Reshaping a minibinder against the toxin RatA

The target was the ribosome association toxin RatA from Gammaproteobacteria, with this sequence: MSSINRSALVPYAAEQMYDLVNDIEAYPEFLPWCTAATVLARDPHAIRATLCLAKGALQQSFTTRNTLQAGRRIDMRLEAGPFQYLNGTWLFHPIGTQGCEVSLHLHFELAKGILGLAFGQVFKQLANSLVDAFCRRAEERYGTRRQC

The starting design was a helical minibinder of 63 residues: ESEIEKLAEAIKNGKISKEDALKKLESFLEAFENSGDEDYEDEADFAFELFFLFFVYIQHFGQ

Computed backbone of the complex, before any changes:
């Protein structure tokens, strides 16, 4: 089992950051590799969505089922796509009244003989890029603020 | 058009063995680990391409 963890302190409330990450249909607006996002089903505790990702001629769609704890946690599981055991968790921990710690935890299990350790750096870079993208989106949506 | 795109197409089309594909993937991963160098404009783009190549590899050989 392999895991990648990335955290950032941001001057936005936990609910604000949760709302950004949970607004899956908005992903194509600011994630440059995301070309489409379609919500297939939604209720208060779960969302199923398909994301279309592309870079040049490389294209892939993923269907996820996200389990929600409003304002605090989003658990992501792949229902369709090539990764067998890829899971993610977003956590939003309040810091005072106007800030939070945003954390992304990725867990994956690769078949025997796969280069899991070598791919750790790839996933770390992807997690960093993803957290950075949401932080920049928060500045666009909520305005630039001083750090807590 | 990149070498990663070419490998992905070869895997999808059954034009490369699992062993040969893994060797190429390993060489790309080694290049990524060594490319803390500013000669490449965007490590994020490289990481994303490797992420896609890995998906293609697992989809074809790991099922």
């Amino acid at each position: 089992m392999s895991s990648i963890n990335r955290s950032a302190l941001v001057p936005y409330a936990a609910e604000q950051m949760y709302d950004l990450v949970n607004d899956i249909e908005a992903y194509p607006e600011f994630l440059p590799w995301c070309t489409a996002a379609t919500v297939l089903a939604r209720d208060p505790h779960a969302i199923r969505a398909t994301l279309c990702l592309a870079k040049g001629a490389l294209q892939q769609s993923f269907t996820t089922r996200n389990t929600l704890q409003a304002g605090r946690r989003i658990d992501m599981r792949l229902e369709a796509g090539p990764f067998q055991y890829l899971n993610g968790t977003w956590l939003f921990h309040p810091i005072g009244t106007q800030g939070c710690e945003v954390s992304l935890h990725l867990h994956f299990e690769l078949a025997k003989g796969i280069l899991g350790l070598a791919f750790g750096q790839v996933f770390k870079q992807l997690a960093n890029s993803l957290v950075d993208a949401f932080c920049r989106r928060a500045e666009e949506r909520y305005g630039t603020r001083r750090q807590c | 058009e990149s070498e990663i795109e070419k490998l992905a197409e070869a895997i999808k089309n059954g034009k490369i063995s699992k062993e040969d594909a893994l060797k190429k993937l390993e060489s790309f991963l080694e290049a990524f680990e060594n490319s803390g160098d500013e000669d490449y404009e965007d490590e994020a783009d490289f990481a994303f391409e490797l992420f896609f190549l890995f998906f293609v590899y697992i989809q074809h050989f790991g099922q």

The site was largely hydrophobic. In the starting complex, the binder's third helix laid Phe48, Phe51, Phe52, Phe54 and Phe55 across a target surface that included Trp33, Leu53, Leu58, Phe83, Phe119, Phe123 and Leu126. Its second helix met the target between Leu115 and Gln125, and its first reached Ala57 and Leu58. Every structure and binding effect here was computed, and none was measured. Replacements always refer to the binder, and each variant was compared with the baseline, the best design up to that point.

We began with E5A/F54L/G62L, which improved predicted affinity. In the third helix, Leu54 kept the phenylalanine's contacts with the target's Phe83 and Phe119 and exchanged Leu110 for Phe123. Ala5 gave up a hydrogen bond to the backbone of target Ala57, while the new Leu62 only grazed target Ala111. Leucine may have fitted better among the target's rings, although the three replacements were not separated. This variant became the baseline.

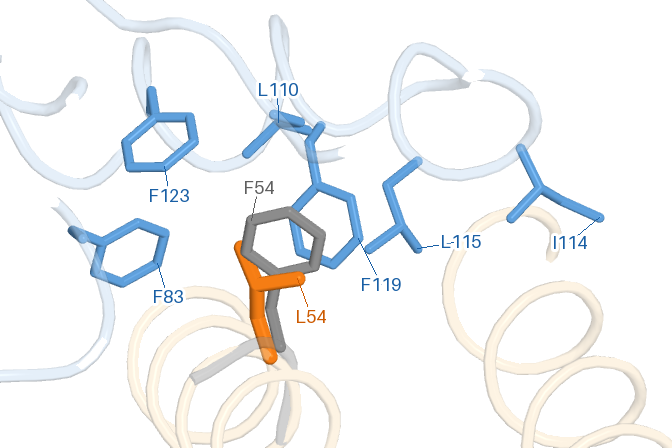
F54L with target residues including Phe83, Phe119 and Phe123; in the close-ups, the old side chain is gray, the new one orange and the target blue. Throughout, dashed lines are the polar contacts of just the one model drawn; the text goes by what most predictions agree on, which may be fewer bonds.

With Y40F/F51Y/L54I, the computed verdict was a large impairment. Tyr51 lost the target's Phe83 and Leu86, though it picked up Phe62 and Phe119, and Ile54 held only Phe119 of its three aromatic partners. Phe40 merely brushed target Gln125. A hydroxyl is costly to bury among nonpolar residues, which may have been part of the trouble. The baseline stayed.

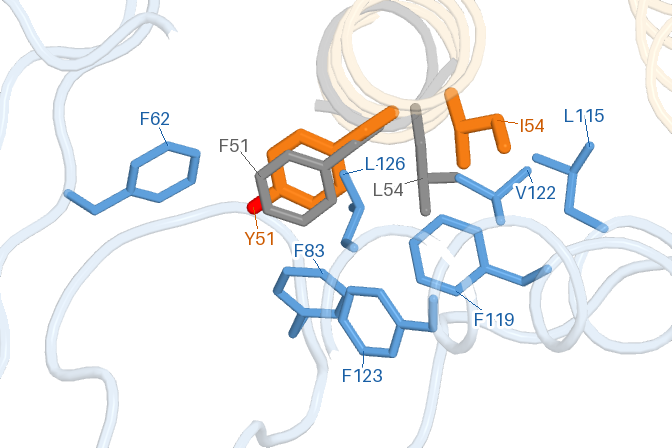
F51Y and L54I near target Phe62, Phe83, Phe119, Phe123 and Leu126.

Once A47W/L50F/L54I was introduced, the design became a far weaker binder in the model. Trp47 lost the target's Leu126, Phe50 moved from Val122 to Ala118, and Ile54 again let go of Phe83 and Phe123. The binder's second helix also lost its hold on target Phe119. The two larger side chains may have propped the binder away from the target's helix.

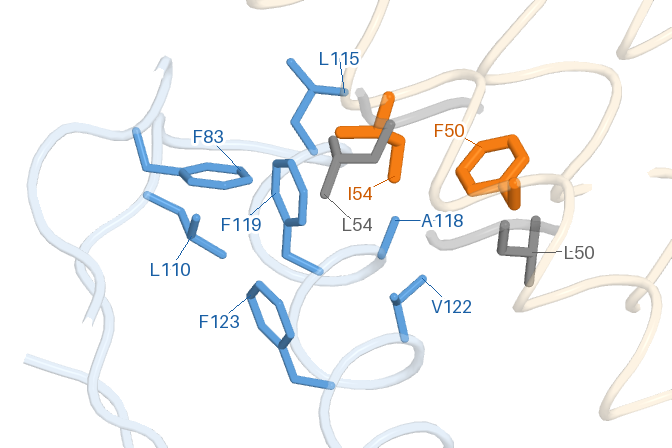
L54I and L50F near target Phe83, Ala118, Phe119, Val122 and Phe123.

By the model's reckoning, A5M/L22Q/E49L bound much more weakly than the baseline. Met5 added a contact with the target's Ala57, and Gln22 remained marginal in the second helix. In the third, Glu49 had formed a salt bridge with target Lys55 and rested against Leu58, whereas Leu49 only lay against the lysine. Losing that charge pair was a plausible cost.

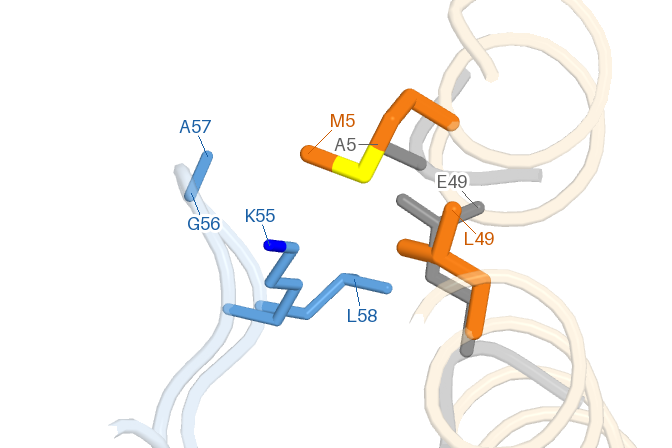
A5M and E49L beside target Lys55, Ala57 and Leu58.

Grafting A8L/E43A/F55D onto the baseline greatly loosened its predicted grip, and no reliable binding arrangement emerged. Ala8 had only skimmed the target's Leu58, and Glu43 had leaned on Gln125. Phe55, however, had sat among the target's Gln60, Phe62, Pro82 and Phe83. I would suspect the aspartate, since this mostly nonpolar patch offers little to compensate a buried charge.

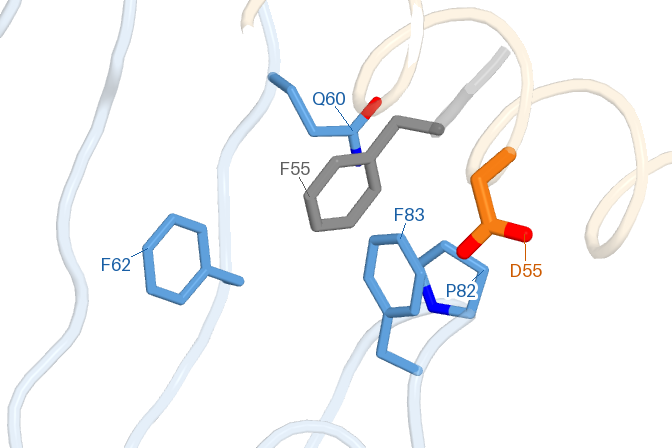
F55D, laid onto the earlier design's pose, with target Gln60, Phe62, Pro82 and Phe83.

The thing to know about Y40L/E41Q/F48Q is that it weakened the modelled interaction. At the start of the third helix, Leu40 hardly reached the target and Gln41 made no lasting contact. Gln48 kept the target's Trp33 and Leu126 but lost Leu53. A polar amide probably suited these greasy neighbours less well than the phenylalanine had.

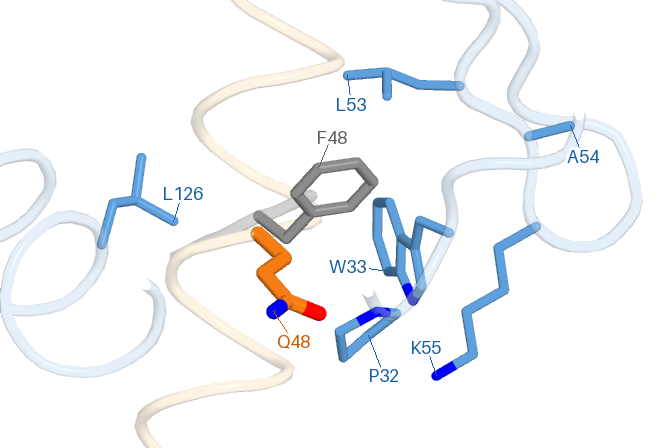
F48Q with target Trp33, Leu53 and Leu126.

Next came E26V/Y40H/L54V, which lowered predicted affinity. Val26 and His40 made only glancing contacts. Val54 retained the target's Phe119 and reached Pro82, but lost Phe83 and Phe123, as isoleucine had. Both residues branch close to the backbone, a shape that may fit this spot less well than leucine, although neither was tried alone.

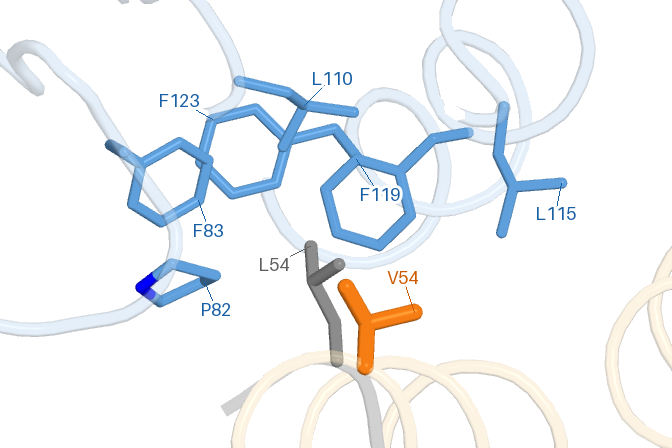
L54V among target Pro82, Phe83, Phe119 and Phe123.

For E41H/Y57F, the computed verdict was essentially no change. Position 41 stayed clear of the target. Near the end of the third helix, Phe57 settled against target Ile114, where the tyrosine had made no lasting contact, while Phe51 lost target Leu86. The gain and loss may have offset each other, and the baseline stayed.

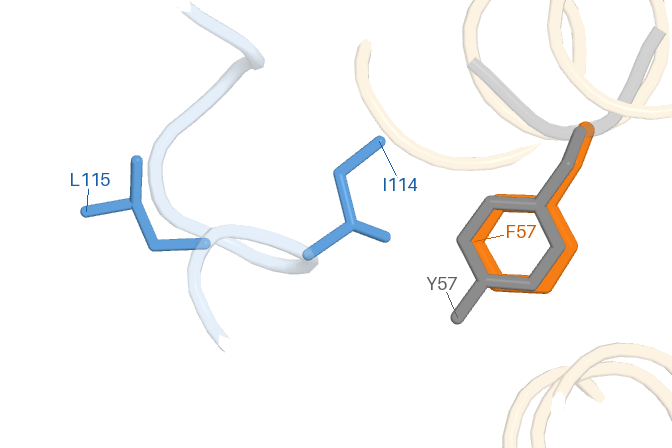
Y57F beside target Ile114 and Leu115.

With L22K/L25F in its second helix, the design was predicted to bind neither more tightly nor more weakly. Position 22 was peripheral before and after, and Phe25 lay against the target's Phe119 just as leucine had. Leu54 lost target Phe123 without evident penalty. Position 25 apparently had room for another large hydrophobic residue.

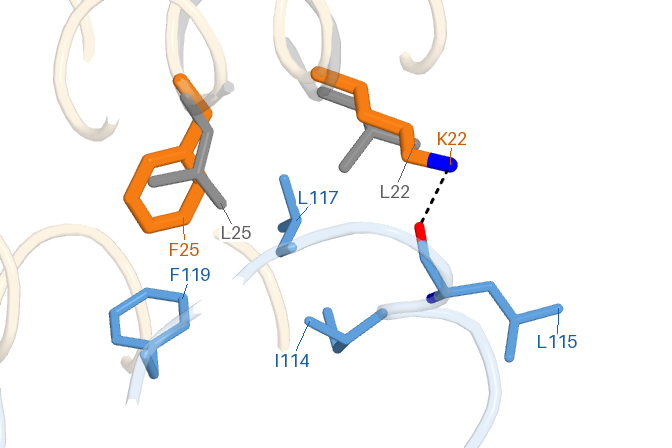
L25F and L22K near target Ile114, Leu115, Leu117 and Phe119.

The model rated E49V/F55L a far weaker binder than the baseline. Val49 still touched the target's Lys55 and Leu58 but could not form the salt bridge, and the binder's Leu55 kept Gln60, Pro82 and Phe83 while losing Phe62. Either replacement could have been responsible. As with E49L, though, removing the glutamate accompanied a large drop, this time even as Asp45 paired with the lysine.

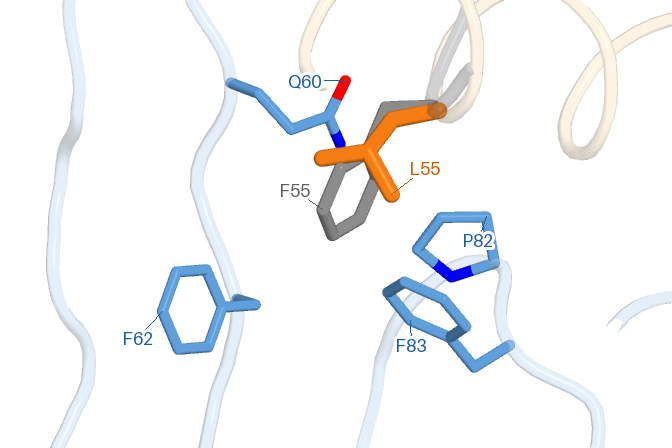
F55L with target Gln60, Phe62, Pro82 and Phe83.

Adding L25M/F52L to the baseline tightened its predicted grip. Met25 preserved the contact with the target's Phe119, and Leu52 kept Leu53, Ala54 and Leu58 while releasing Lys55 and Gln60. Elsewhere, Tyr40 gained a hydrogen bond to target Ser129, and Leu54 and Tyr57 reached target Ile114. Since the replaced residues gained no partners themselves, the benefit may have come from a reseating of the third helix. This became the new baseline.

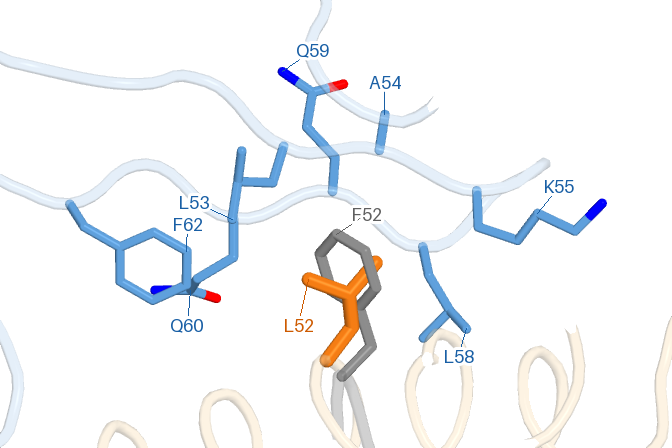
F52L with target Leu53, Ala54, Lys55, Leu58 and Gln60.

M25A/F51W severely weakened the computed interaction, leaving the model unable to place the binder with confidence. Met25 had covered the target's Phe119, and Phe51 had nestled among Leu86, Phe123 and Leu126. Alanine may have left a gap at the first spot, or tryptophan may have overfilled the second.

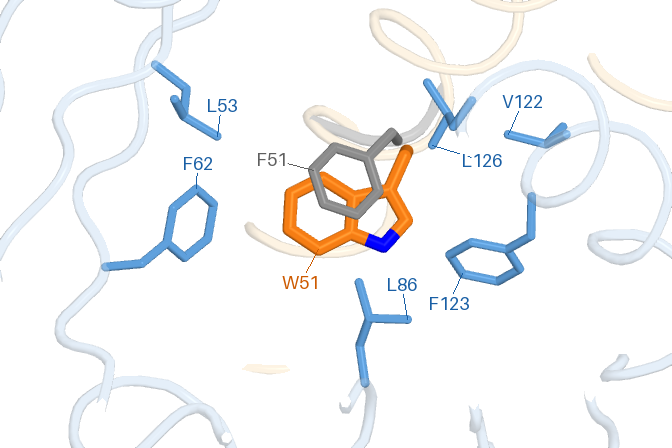
F51W, laid onto the earlier design's pose, with target Leu86, Phe123 and Leu126.

Then came L29S/A44L, which sharply reduced predicted affinity. In the second helix, Ser29 kept the target's Phe119 but lost Ala118, and the neighbouring Met25 came off Phe119. Leu44 pressed against target Ser129, whose hydrogen bond with Tyr40 disappeared. The likely costs were less hydrophobic cover on one side and crowding of a polar contact on the other.

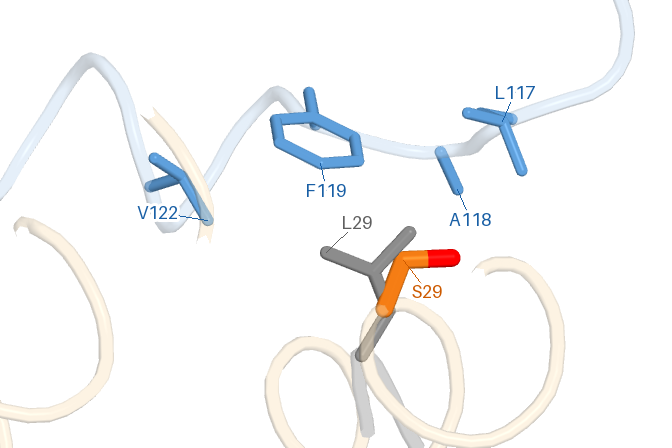
L29S near target Leu117, Ala118, Phe119 and Val122.

When M25N/Y40E was introduced, the model's verdict was a major impairment, with no trustworthy placement of the binder. In the baseline, Tyr40 rested on the target's Gln125 and made hydrogen bonds to Asn128, Ser129 and Asp132. Glutamate there might have been repelled by Asp132, while Asn25 would have offered Phe119 a short polar group in place of methionine.

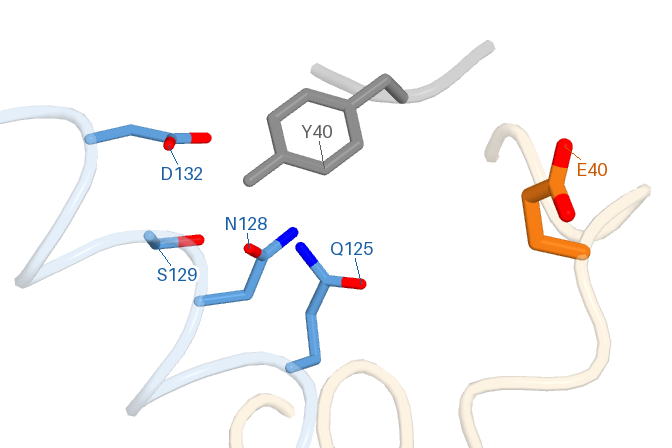
Y40E, laid onto the earlier design's pose, with target Gln125, Asn128, Ser129 and Asp132.

Once E43K/F55P/Y57F was introduced, the design became a tighter binder in the model. Lys43 stayed marginal, and Phe57 touched the target's Ile114 as tyrosine had. In this baseline Phe55 had faced target Gln60, Phe62, Leu78 and Leu86, whereas Pro55 met Gln60, Pro82 and Phe83. Phe51 regained target Phe83, Leu52 made a backbone hydrogen bond to Gln60, and Leu54 traded Ile114 and Phe123 for Tyr85. Proline usually disturbs a helix, but here its compact ring, or a bend it caused, may have helped the helix settle. All three replacements were carried forward together.

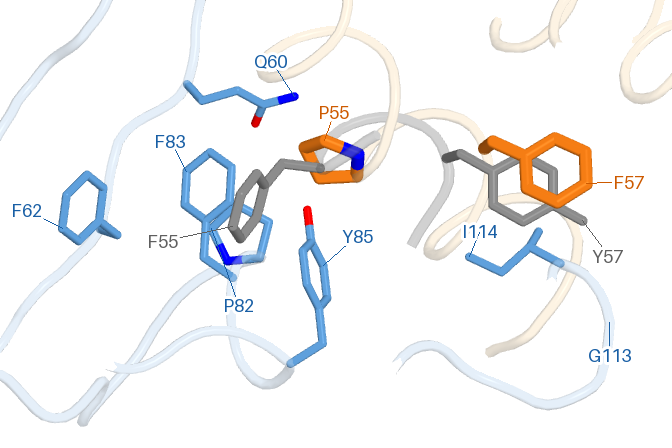
F55P and Y57F with target Gln60, Pro82, Phe83 and Ile114.

By the model's reckoning, E33N/A44T bound about as well as the baseline. Asn33, in the second helix, made firmer contact with the target's Gln121, and Thr44 formed a hydrogen bond to Gln125, but Leu52 lost its backbone bond to Gln60. Polar contacts at the rim compete with water, which may explain the lack of gain. The baseline stayed.

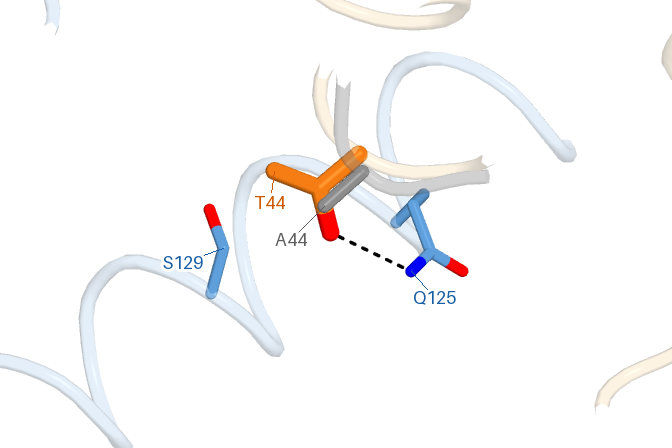
A44T beside target Gln125 and Ser129.

Grafting on K15E/E33N/Q63N left the predicted grip about the same. Positions 15 and 63, in a loop and at the chain's end, had no lasting contact with the target before or after. Asn33 again rested on target Gln121, and again no benefit followed.

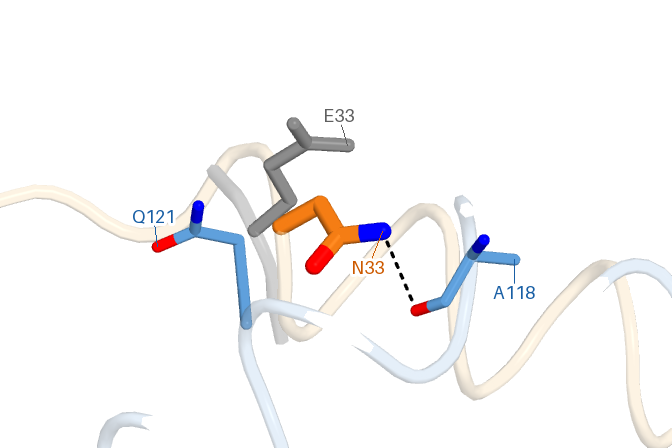
E33N near target Ala118 and Gln121.

F51N/I58Q greatly weakened the modelled interaction, and no dependable complex was found. Phe51 had been surrounded by the target's Phe83, Leu86, Phe123 and Leu126, and the binder's Ile58 had lain against Tyr85 and Ile114. Two amides presumably could not supply that hydrophobic packing.

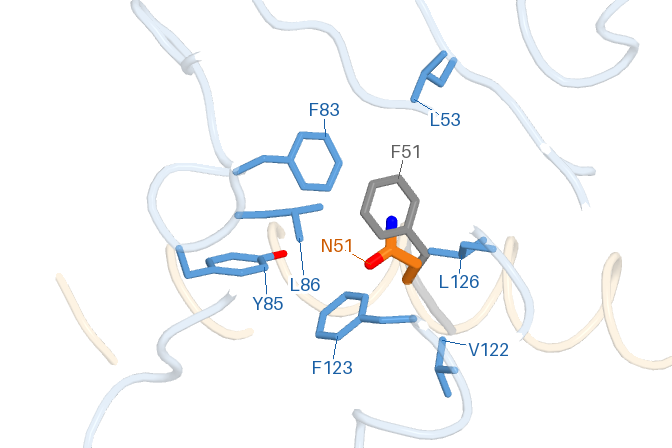
F51N, laid onto the earlier design's pose, with target Phe83, Leu86, Phe123 and Leu126.

I4V/A44T/F48I left predicted affinity essentially as it was. Val4, in the first helix, met the target's Leu58, and Thr44 repeated its hydrogen bond to Gln125. Ile48 lost target Lys55 but kept Trp33 and Leu126, while the binder's contacts with Tyr85 and its backbone bond to Gln60 lapsed. Set beside the glutamine variant, this suggested that position 48 needed hydrophobic character more than a ring. The baseline stayed.

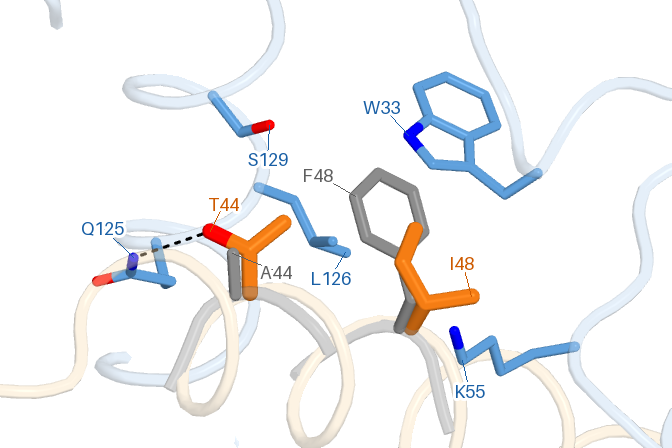
F48I and A44T with target Trp33, Lys55, Gln125 and Leu126.

The best design overall therefore carried E5A/L25M/E43K/F52L/F54L/F55P/Y57F/G62L. It was predicted to bind far better than the starting design, with a confidently modelled interface, and its sequence was: ESEIAKLAEAIKNGKISKEDALKKMESFLEAFENSGDEDYEDKADFAFELFLLLPVFIQHFLQ

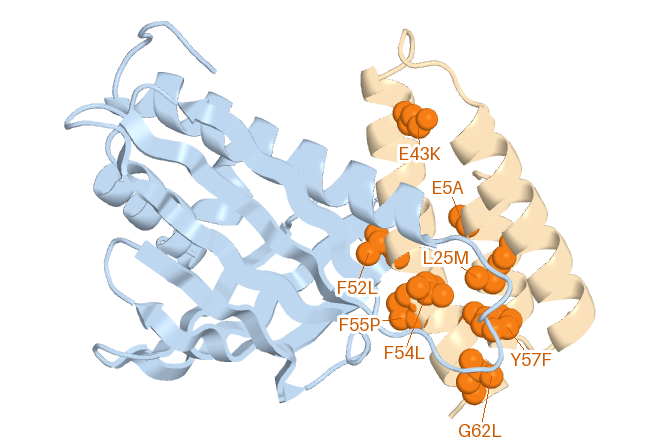
The whole final complex, with the target pale blue, the binder pale orange and the side chains that differ from the start as orange spheres.

So what did this target want? Replacements always came in groups, so the lessons for single positions remain inferences. The predictions favored a hydrophobic face on the third helix, centred on Phe51 among the target's Phe83, Leu86, Phe123 and Leu126. Around it they favored phenylalanine or isoleucine at 48 against target Trp33, leucine at 52 and 54, and proline at 55 against target Pro82 and Phe83, with Phe57 and Ile58 covering target Ile114. On the second helix, they favored sizeable nonpolar residues at 25 and 29 over target Phe119. At the edges, they favored keeping Glu49 near target Lys55, and Tyr40 for hydrogen bonds to the helix bearing Gln125 and Asp132.

The predictions argued against polar or charged residues in that hydrophobic face, any of the tested substitutes for Phe51, isoleucine or valine at 54, small or polar residues at 25 and 29, and added bulk at 47 and 50. Extra polar contacts at the rim brought no computed gain. Every predicted improvement included a smaller nonpolar residue in place of a phenylalanine, at 52, 54 or 55, although the leucine variant at 55 fared badly. The surface seemed to reward a close fit more than sheer size.